# Fitting a minibinder to a Photobacterium effector

A histidine sits in a surface loop of a type III effector from Photobacterium ganghwense, our target here. Around it, a 94-residue helical minibinder meets a mixture of aromatic rings, acidic side chains and exposed backbone.

The target sequence, possibly a single domain: MEAFFTQLKQQPESVSFSQVMQVINDNYAYAPVTFSNGLGKETLTNPAGTNEGSCRIFAFAQLNKLTEAETLACFGEFYRNDVLQHPAGSDHQNIRHFMKYGWAGIKFDDCPLTTKP

The starting binder: SLRRYYREFYVSLARELARRGVRTQREARRVARRVLREKLREMRREGVSPAEVREFERYIRQFIRNELPGLMEYAERRGGRLDEERYMDYPDVS

Predicted structure:
Amino acid sequence: MEAFFTQLKQQPESVSFSQVMQVINDNYAYAPVTFSNGLGKETLTNPAGTNEGSCRIFAFAQLNKLTEAETLACFGEFYRNDVLQHPAGSDHQNIRHFMKYGWAGIKFDDCPLTTKP
Amino acid sequence: SLRRYYREFYVSLARELARRGVRTQREARRVARRVLREKLREMRREGVSPAEVREFERYIRQFIRNELPGLMEYAERRGGRLDEERYMDYPDVS
Repeated sequence: MEAFFTQLKQQPESVSFSQVMQVINDNYAYAPVTFSNGLGKETLTNPAGTNEGSCRIFAFAQLNKLTEAETLACFGEFYRNDVLQHPAGSDHQNIRHFMKYGWAGIKFDDCPLTTKP
Repeated sequence: SLRRYYREFYVSLARELARRGVRTQREARRVARRVLREKLREMRREGVSPAEVREFERYIRQFIRNELPGLMEYAERRGGRLDEERYMDYPDVS
């Protein structure tokens, strides 16, 4: 994990989504949980079993105290290409909501990640 | 657990949209509603509780209204085809 955090801080644009999924899955056991993203009327509710990549990333980032920028970088090419290149787009709502509301909008019903021995 | 049914819905939707060559929001919504109806019938046949069936239906109808337009934009940027393998990742990050 330390090599990954160094890469994330120094070369965030080199981080791919599949790389992050592998880092998380290698270091944590995952269980589906419900989480919400955003504030007020526009809150996205993600029932347990939906949006599991977002579920993993937000939980991983929260446990490791990543910044909002580092957390967005964990979405890799989906953030850089789909979201940043199309600011008026409507895809990847969990990424776009997090850009708008940040950590204040992230609420988990339970922790989806547990450390492996 | 409704996790299997969510996964099956997304896979079936991706396959139907690809098979039909769907490119418009209106057609995508129509296909998605048909896939939903078939999944709901399957859930009932398998003994899923009425409360869980209602929860699943509520969420998928909300997905059709609020997130399916984004899925179609995502697909269009990739040549209009839904990649079944990558679409499992799209619901993951949407």

All structures and verdicts on binding here are computed, not measured. Each design mutates the incumbent, the best binder so far, and is compared with it.

## The binder's tail and the contacts around it

What happens with Arg3 to Lys, Glu73 to Trp and Val93 to Tyr? Binder Arg3 forms a salt bridge with target Glu52, Glu73 hydrogen-bonds to target Ser90, and Val93 nestles among target Phe17, Phe75, Phe78 and His92. The result is a large predicted loss, with no reliable placement of the binder. Tyrosine may overfill the valine's space, but any of the mutations could be responsible.

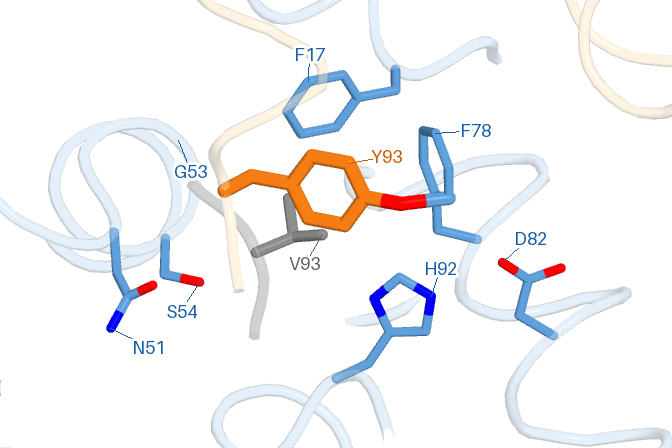
Val93 to Tyr near target Phe17, Phe78 and His92, with the old side chain gray, the new one orange and target residues blue. Here and below, any dashes link polar atoms that lie close in one sampled model; the text follows the consensus of the predictions, so the two can differ.

How do Tyr90 to Ile and Ser94 to Asn fare? Binder Tyr90 rests on target Asp91 and His92, while Ser94 hydrogen-bonds to target Asn51, Gln93 and Asn94. This design ranks worse. Ile90 lies against target Phe78 and the binder's new Asn94 only grazes the surface, so lost hydrogen bonds may be part of the cost.

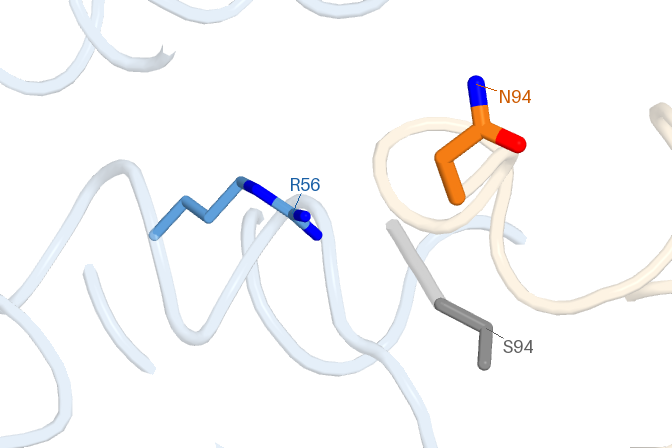
Ser94 to Asn near target Arg56, with the old binder overlaid on the new pose.

What about Pro91 to Leu with Val93 to Ile? Binder Pro91 makes a backbone hydrogen bond to target Asn51, and Val93 fills the aromatic patch. The modelled interface improves, and both mutations enter the incumbent. Leu91 has no lasting contact, while Ile93 packs against target Phe17 and Phe78 and hydrogen-bonds through its backbone to target Ser54. Either a slightly larger aliphatic group or a backbone freed from proline could seat the tail better.

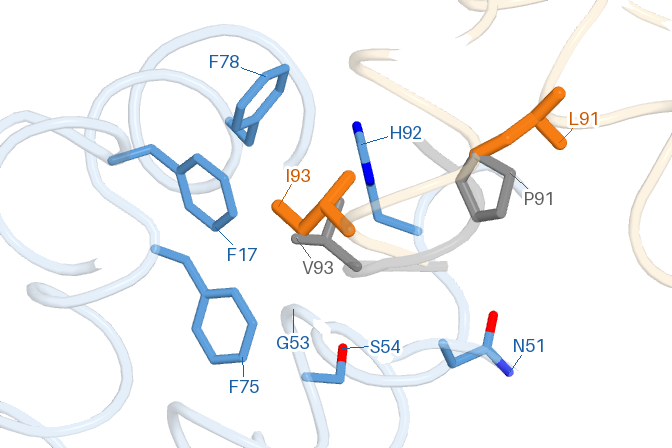
Val93 to Ile and Pro91 to Leu, with target Phe17, Asn51, Ser54 and Phe78 among the neighbors.

Where do Tyr59 to Met, Gly70 to Gln and Arg77 to Leu lead? On the binder's third helix, Tyr59 covers target Pro47 and Thr50, Gly70 skims target Ser90 and Asp91, and Arg77 pairs with target Asp82 and Asp91. The design ranks far worse and has no dependable pose. Leucine cannot form salt bridges, though the lost ring or added bulk could matter too.

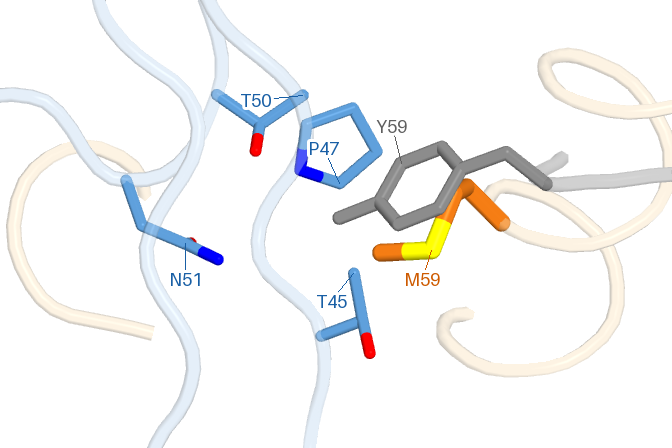
Tyr59 to Met beside target Thr45, Pro47, Thr50 and Asn51.

What follows from Lys39 to Glu, Glu46 to Gln and Asp92 to Tyr? The first two, on the binder's second helix, make no regular target contact, and Asp92 bonds backbone to backbone with target Gly53. This is a predicted gain, and all three carry forward. Binder Tyr92 spreads over target Phe17, Met21, Glu52 and Gly53 and hydrogen-bonds to target Arg56. A greasy ring with a polar tip suits such mixed surroundings. It is the likeliest contributor, although the other mutations, still out of contact, cannot be excluded.

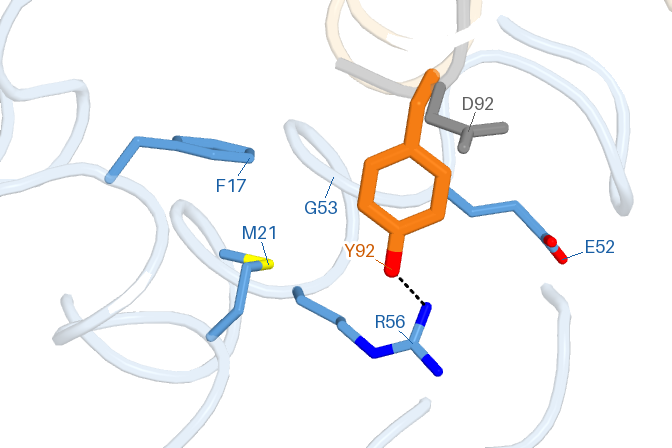
Asp92 to Tyr among target Phe17, Met21, Glu52, Gly53 and Arg56.

## Behind the contact surface

Do Arg58 to Glu and Tyr87 to Leu matter, when neither binder residue steadily touches the target? The modelled interface deteriorates sharply. The replacements also stay out of contact, and binder Ser94 loses a hydrogen bond to target His92, which hardly explains so large a drop.

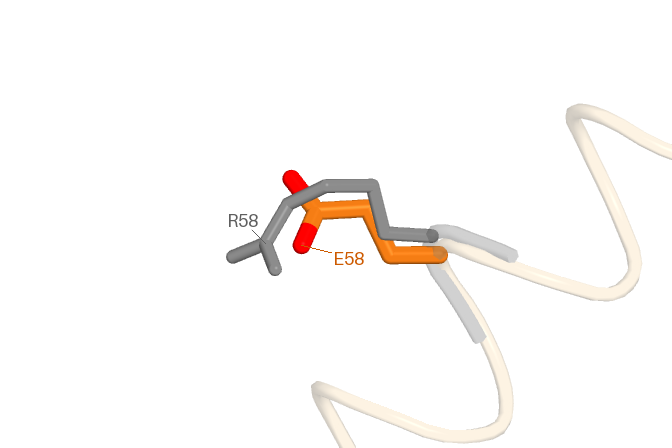
Arg58 to Glu, with no target residue close enough to draw.

How does Arg58 to Glu do alongside Ala14 to Leu and Val53 to Ile? None of these binder positions is in regular contact. A large predicted loss follows. They remain off the interface, yet binder Tyr74 leaves target Phe78 and Arg77 loses its bridge to target Asp82. Extra bulk may shift the binder's helices.

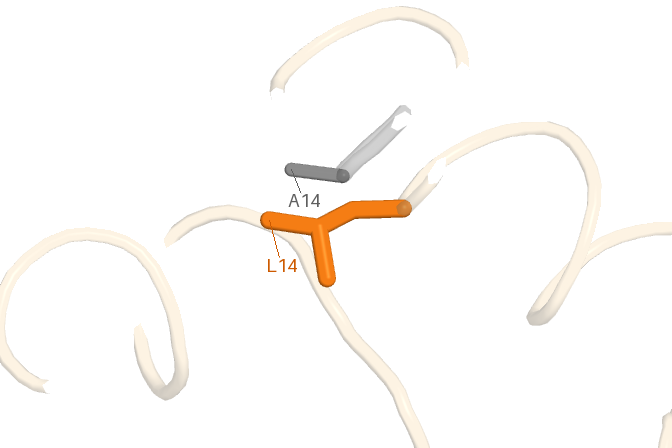
Ala14 to Leu, with no target residue in range.

## The tail's tip and the helices flanking it

What do Tyr92 to Leu and Ser94 to Glu do? Binder Tyr92 reaches target Phe17, Met21 and Arg56, and Ser94 hydrogen-bonds to target His92. The pair ranks worse. Glu94 keeps a bond to that histidine, but Leu92 only brushes target Glu52 and Gly53. Like the original aspartate, leucine seems to lack the reach of the tyrosine ring.

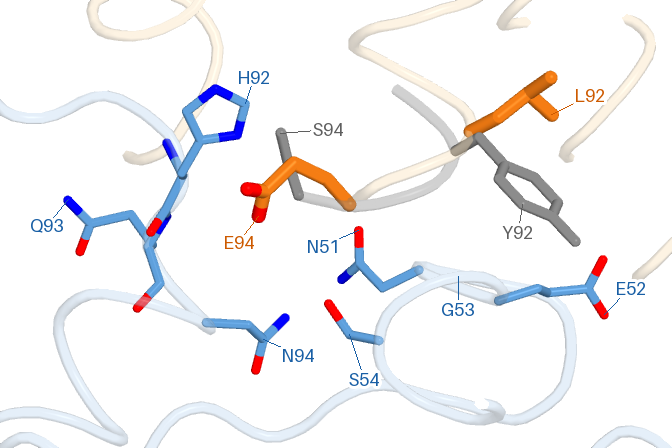
Tyr92 to Leu and Ser94 to Glu near target Glu52, Gly53 and His92.

And Glu67 to Ser, Pro69 to Arg and Leu82 to Tyr? Binder Glu67 grazes target Leu44 and Gln93, Pro69 grazes target Ser90, and Leu82 sits in a loop without steady contact. The predicted loss is large. The new side chains add no real contact, and binder Arg77 parts from target Asp82, suggesting an indirect disturbance.

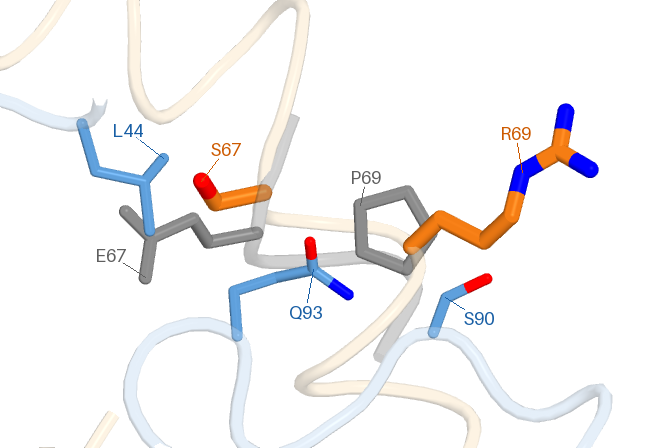
Pro69 to Arg and Glu67 to Ser near target Leu44, Ser90 and Gln93.

How does Glu67 to Ser behave with Ala18 to Arg and Arg58 to Glu? Of these binder residues, only Glu67 reaches the target, and lightly. The design ranks far worse. None of the replacements holds a contact, and the interface offers no clear explanation. Arg58 to Glu has accompanied repeated large losses, though never on its own.

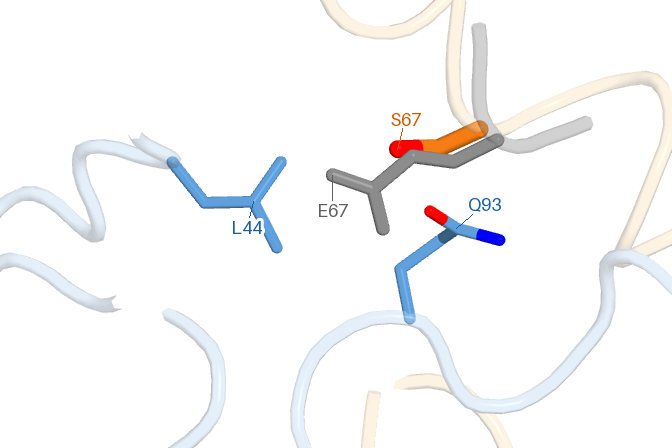
Glu67 to Ser beside target Leu44 and Gln93.

## Around the target's histidine loop

What comes of Tyr6 to Phe, Tyr74 to Phe and Tyr90 to Asp? Binder Tyr6 lies on target Pro47 and Thr50, Tyr74 on target Phe78 and Asp82, and Tyr90 on target Asp91 and His92. The modelled interface deteriorates badly. Both phenylalanines keep their packing partners, but Asp90 puts a negative charge beside target Asp91. Repulsion is plausible, though the missing hydroxyls may also count.

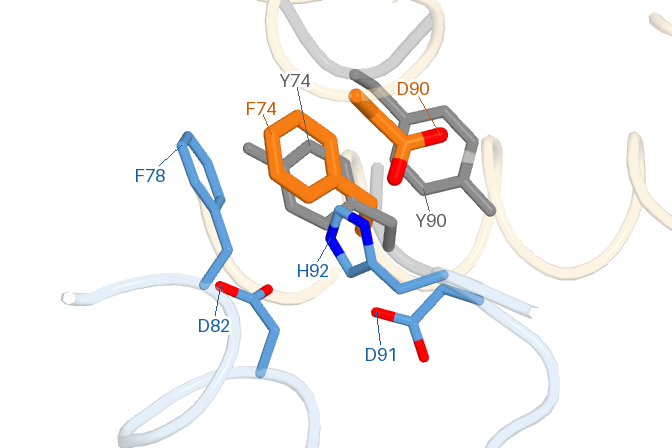
Tyr74 to Phe and Tyr90 to Asp near target Phe78, Asp82, Asp91 and His92.

What is the effect of Asn66 to Val, Glu67 to Asp and Glu73 to Phe? Binder Asn66 makes a backbone hydrogen bond to target Gln93, which Glu67 skims, and Glu73 bonds to target Ser90 despite the nearby target Asp91. The outcome is a predicted loss. Val66 packs against target Gln93 and Phe73 against target His86, Gly89 and Asp91, but this apparently does not repay the lost hydrogen bonds.

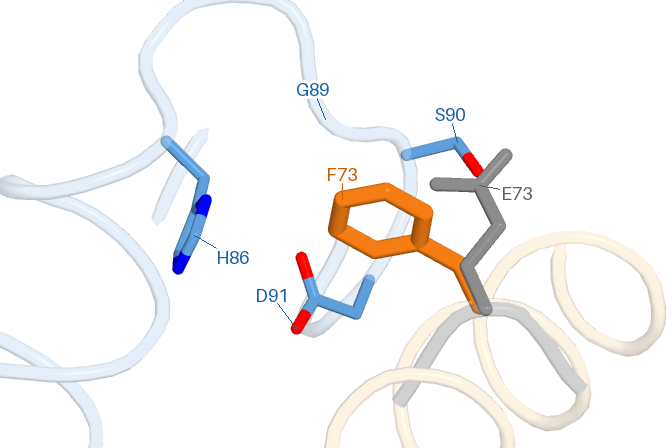
Glu73 to Phe beside target His86, Gly89, Ser90 and Asp91.

How about Arg3 to Asn, Glu67 to Pro and Arg77 to Gln? Binder Arg3 pairs with target Glu52 and Arg77 with target Asp82 and Asp91, while Glu67 is marginal. This combination ranks worse. Asn3 rests on target Pro32 and Ala48, Pro67 meets target Asp91, and Gln77 just reaches target His86. Neutral amides give up the salt bridges, a likely cost, and proline may distort the helix.

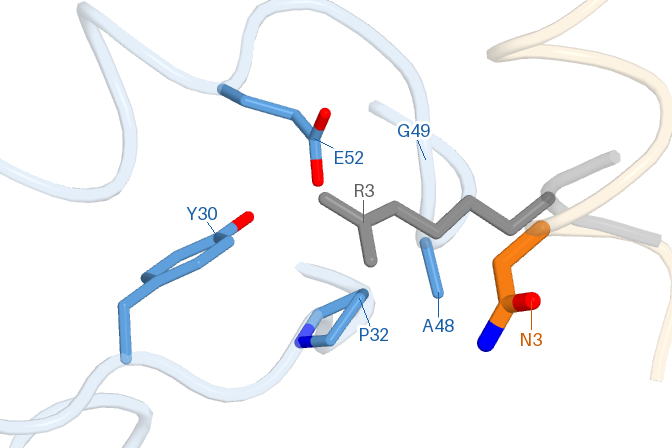
Arg3 to Asn near target Tyr30, Pro32, Ala48, Gly49 and Glu52.

What changes with Asn66 to Leu, Glu73 to Lys and Tyr90 to Phe? These binder residues hydrogen-bond to target Gln93, Ser90 and His92, respectively. The model predicts a large loss. Leu66 and Phe90 retain only packing, and Lys73 loses contact despite a charge that might suit target Asp91. The hydrogen bonds seem to count for more than simple charge matching.

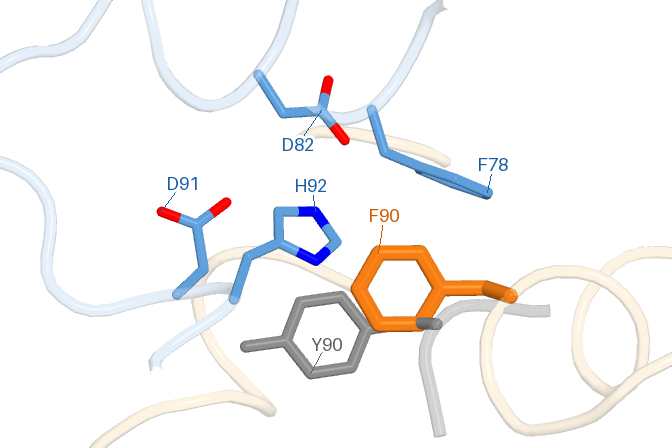
Tyr90 to Phe among target Phe78, Asp82, Asp91 and His92.

Where do Tyr10 to Arg, Glu67 to Ala and Tyr74 to Leu land? Binder Tyr10 and Glu67 touch the target lightly, whereas Tyr74 packs against target Phe78 and Asp82. The modelled interface deteriorates. Arg10 gains a salt bridge to target Glu52, but Leu74 shifts from target Phe78 toward Asp91 and His92, and binder Arg77 loses its bridge to target Asp82. That rearrangement may outweigh the new pairing.

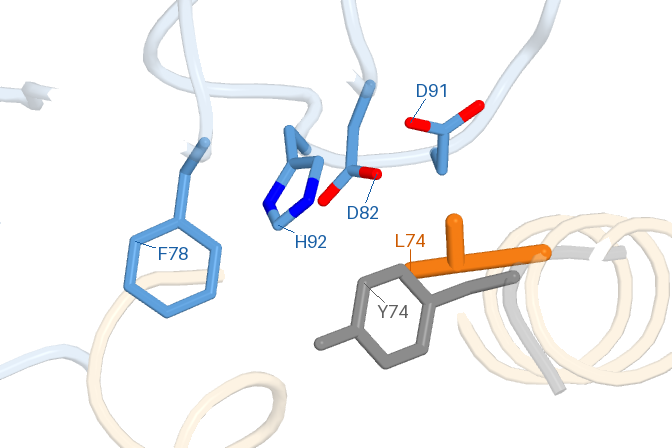
Tyr74 to Leu near target Phe78, Asp82, Asp91 and His92.

## Outside the binding face

How does Ala14 to Leu fare with Gln62 to Glu? Neither binder residue has a lasting target contact. The design ranks far worse. Both stay off the interface, but binder Arg77 loses its bridge to target Asp82 and Tyr90 its bond to target His92. The same happened with the earlier Leu14, hinting that bulk here disturbs the binder's shape.

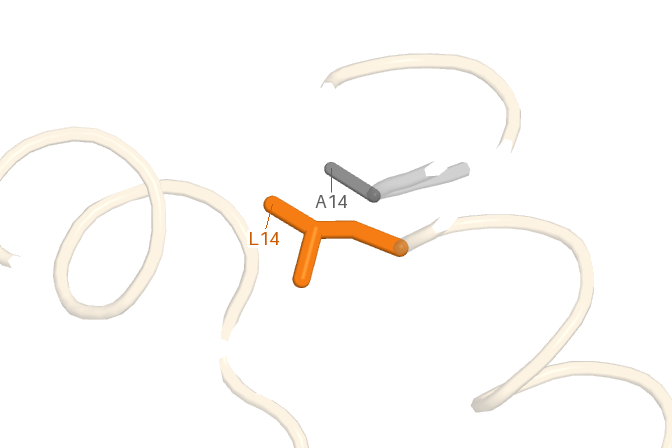
Ala14 to Leu, too far from the target for its residues to appear.

## What this target wants

The best design carries Lys39 to Glu, Glu46 to Gln, Pro91 to Leu, Asp92 to Tyr and Val93 to Ile. It ranks far better than the start, with a confidently predicted interface.

Its sequence: SLRRYYREFYVSLARELARRGVRTQREARRVARRVLREELREMRRQGVSPAEVREFERYIRQFIRNELPGLMEYAERRGGRLDEERYMDYLYIS

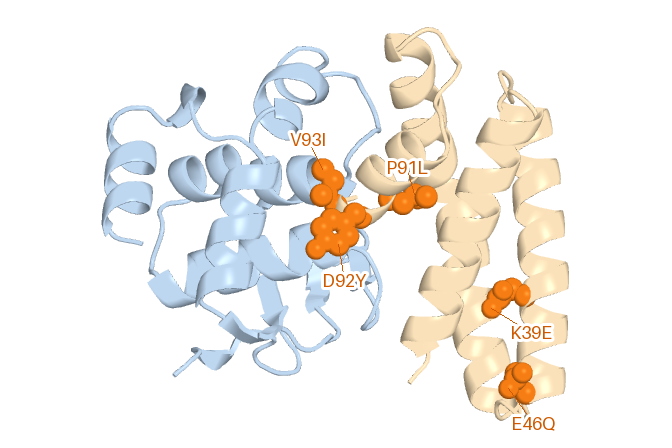
The final complex, with the target pale blue, the binder pale orange and the mutated side chains as orange spheres.

Since mutations always came in groups, preferences at single positions are inferences. In the binder's tail, the predictions favor tyrosine at 92, spanning target Phe17, Met21 and Arg56, and a branched aliphatic residue at 93 against target Phe17 and Phe78. Binder Tyr90 and Ser94 supply hydrogen bonds to target His92.

Along the binder's helices, they favor Arg3 facing target Glu52, Arg77 and Arg78 facing target Asp82, and polar Asn66 and Glu73 bonding to target Gln93 and Ser90. Binder Tyr6 and Tyr59 cover target Pro47 and Thr50, while Tyr74 rests on target Phe78.

The predictions discourage an acid at binder position 90, a large ring at 93, and trading hydrogen bonds or salt bridges for packing alone. They also counsel caution away from the interface, where every design with binder Leu14 or Glu58 ranks far worse.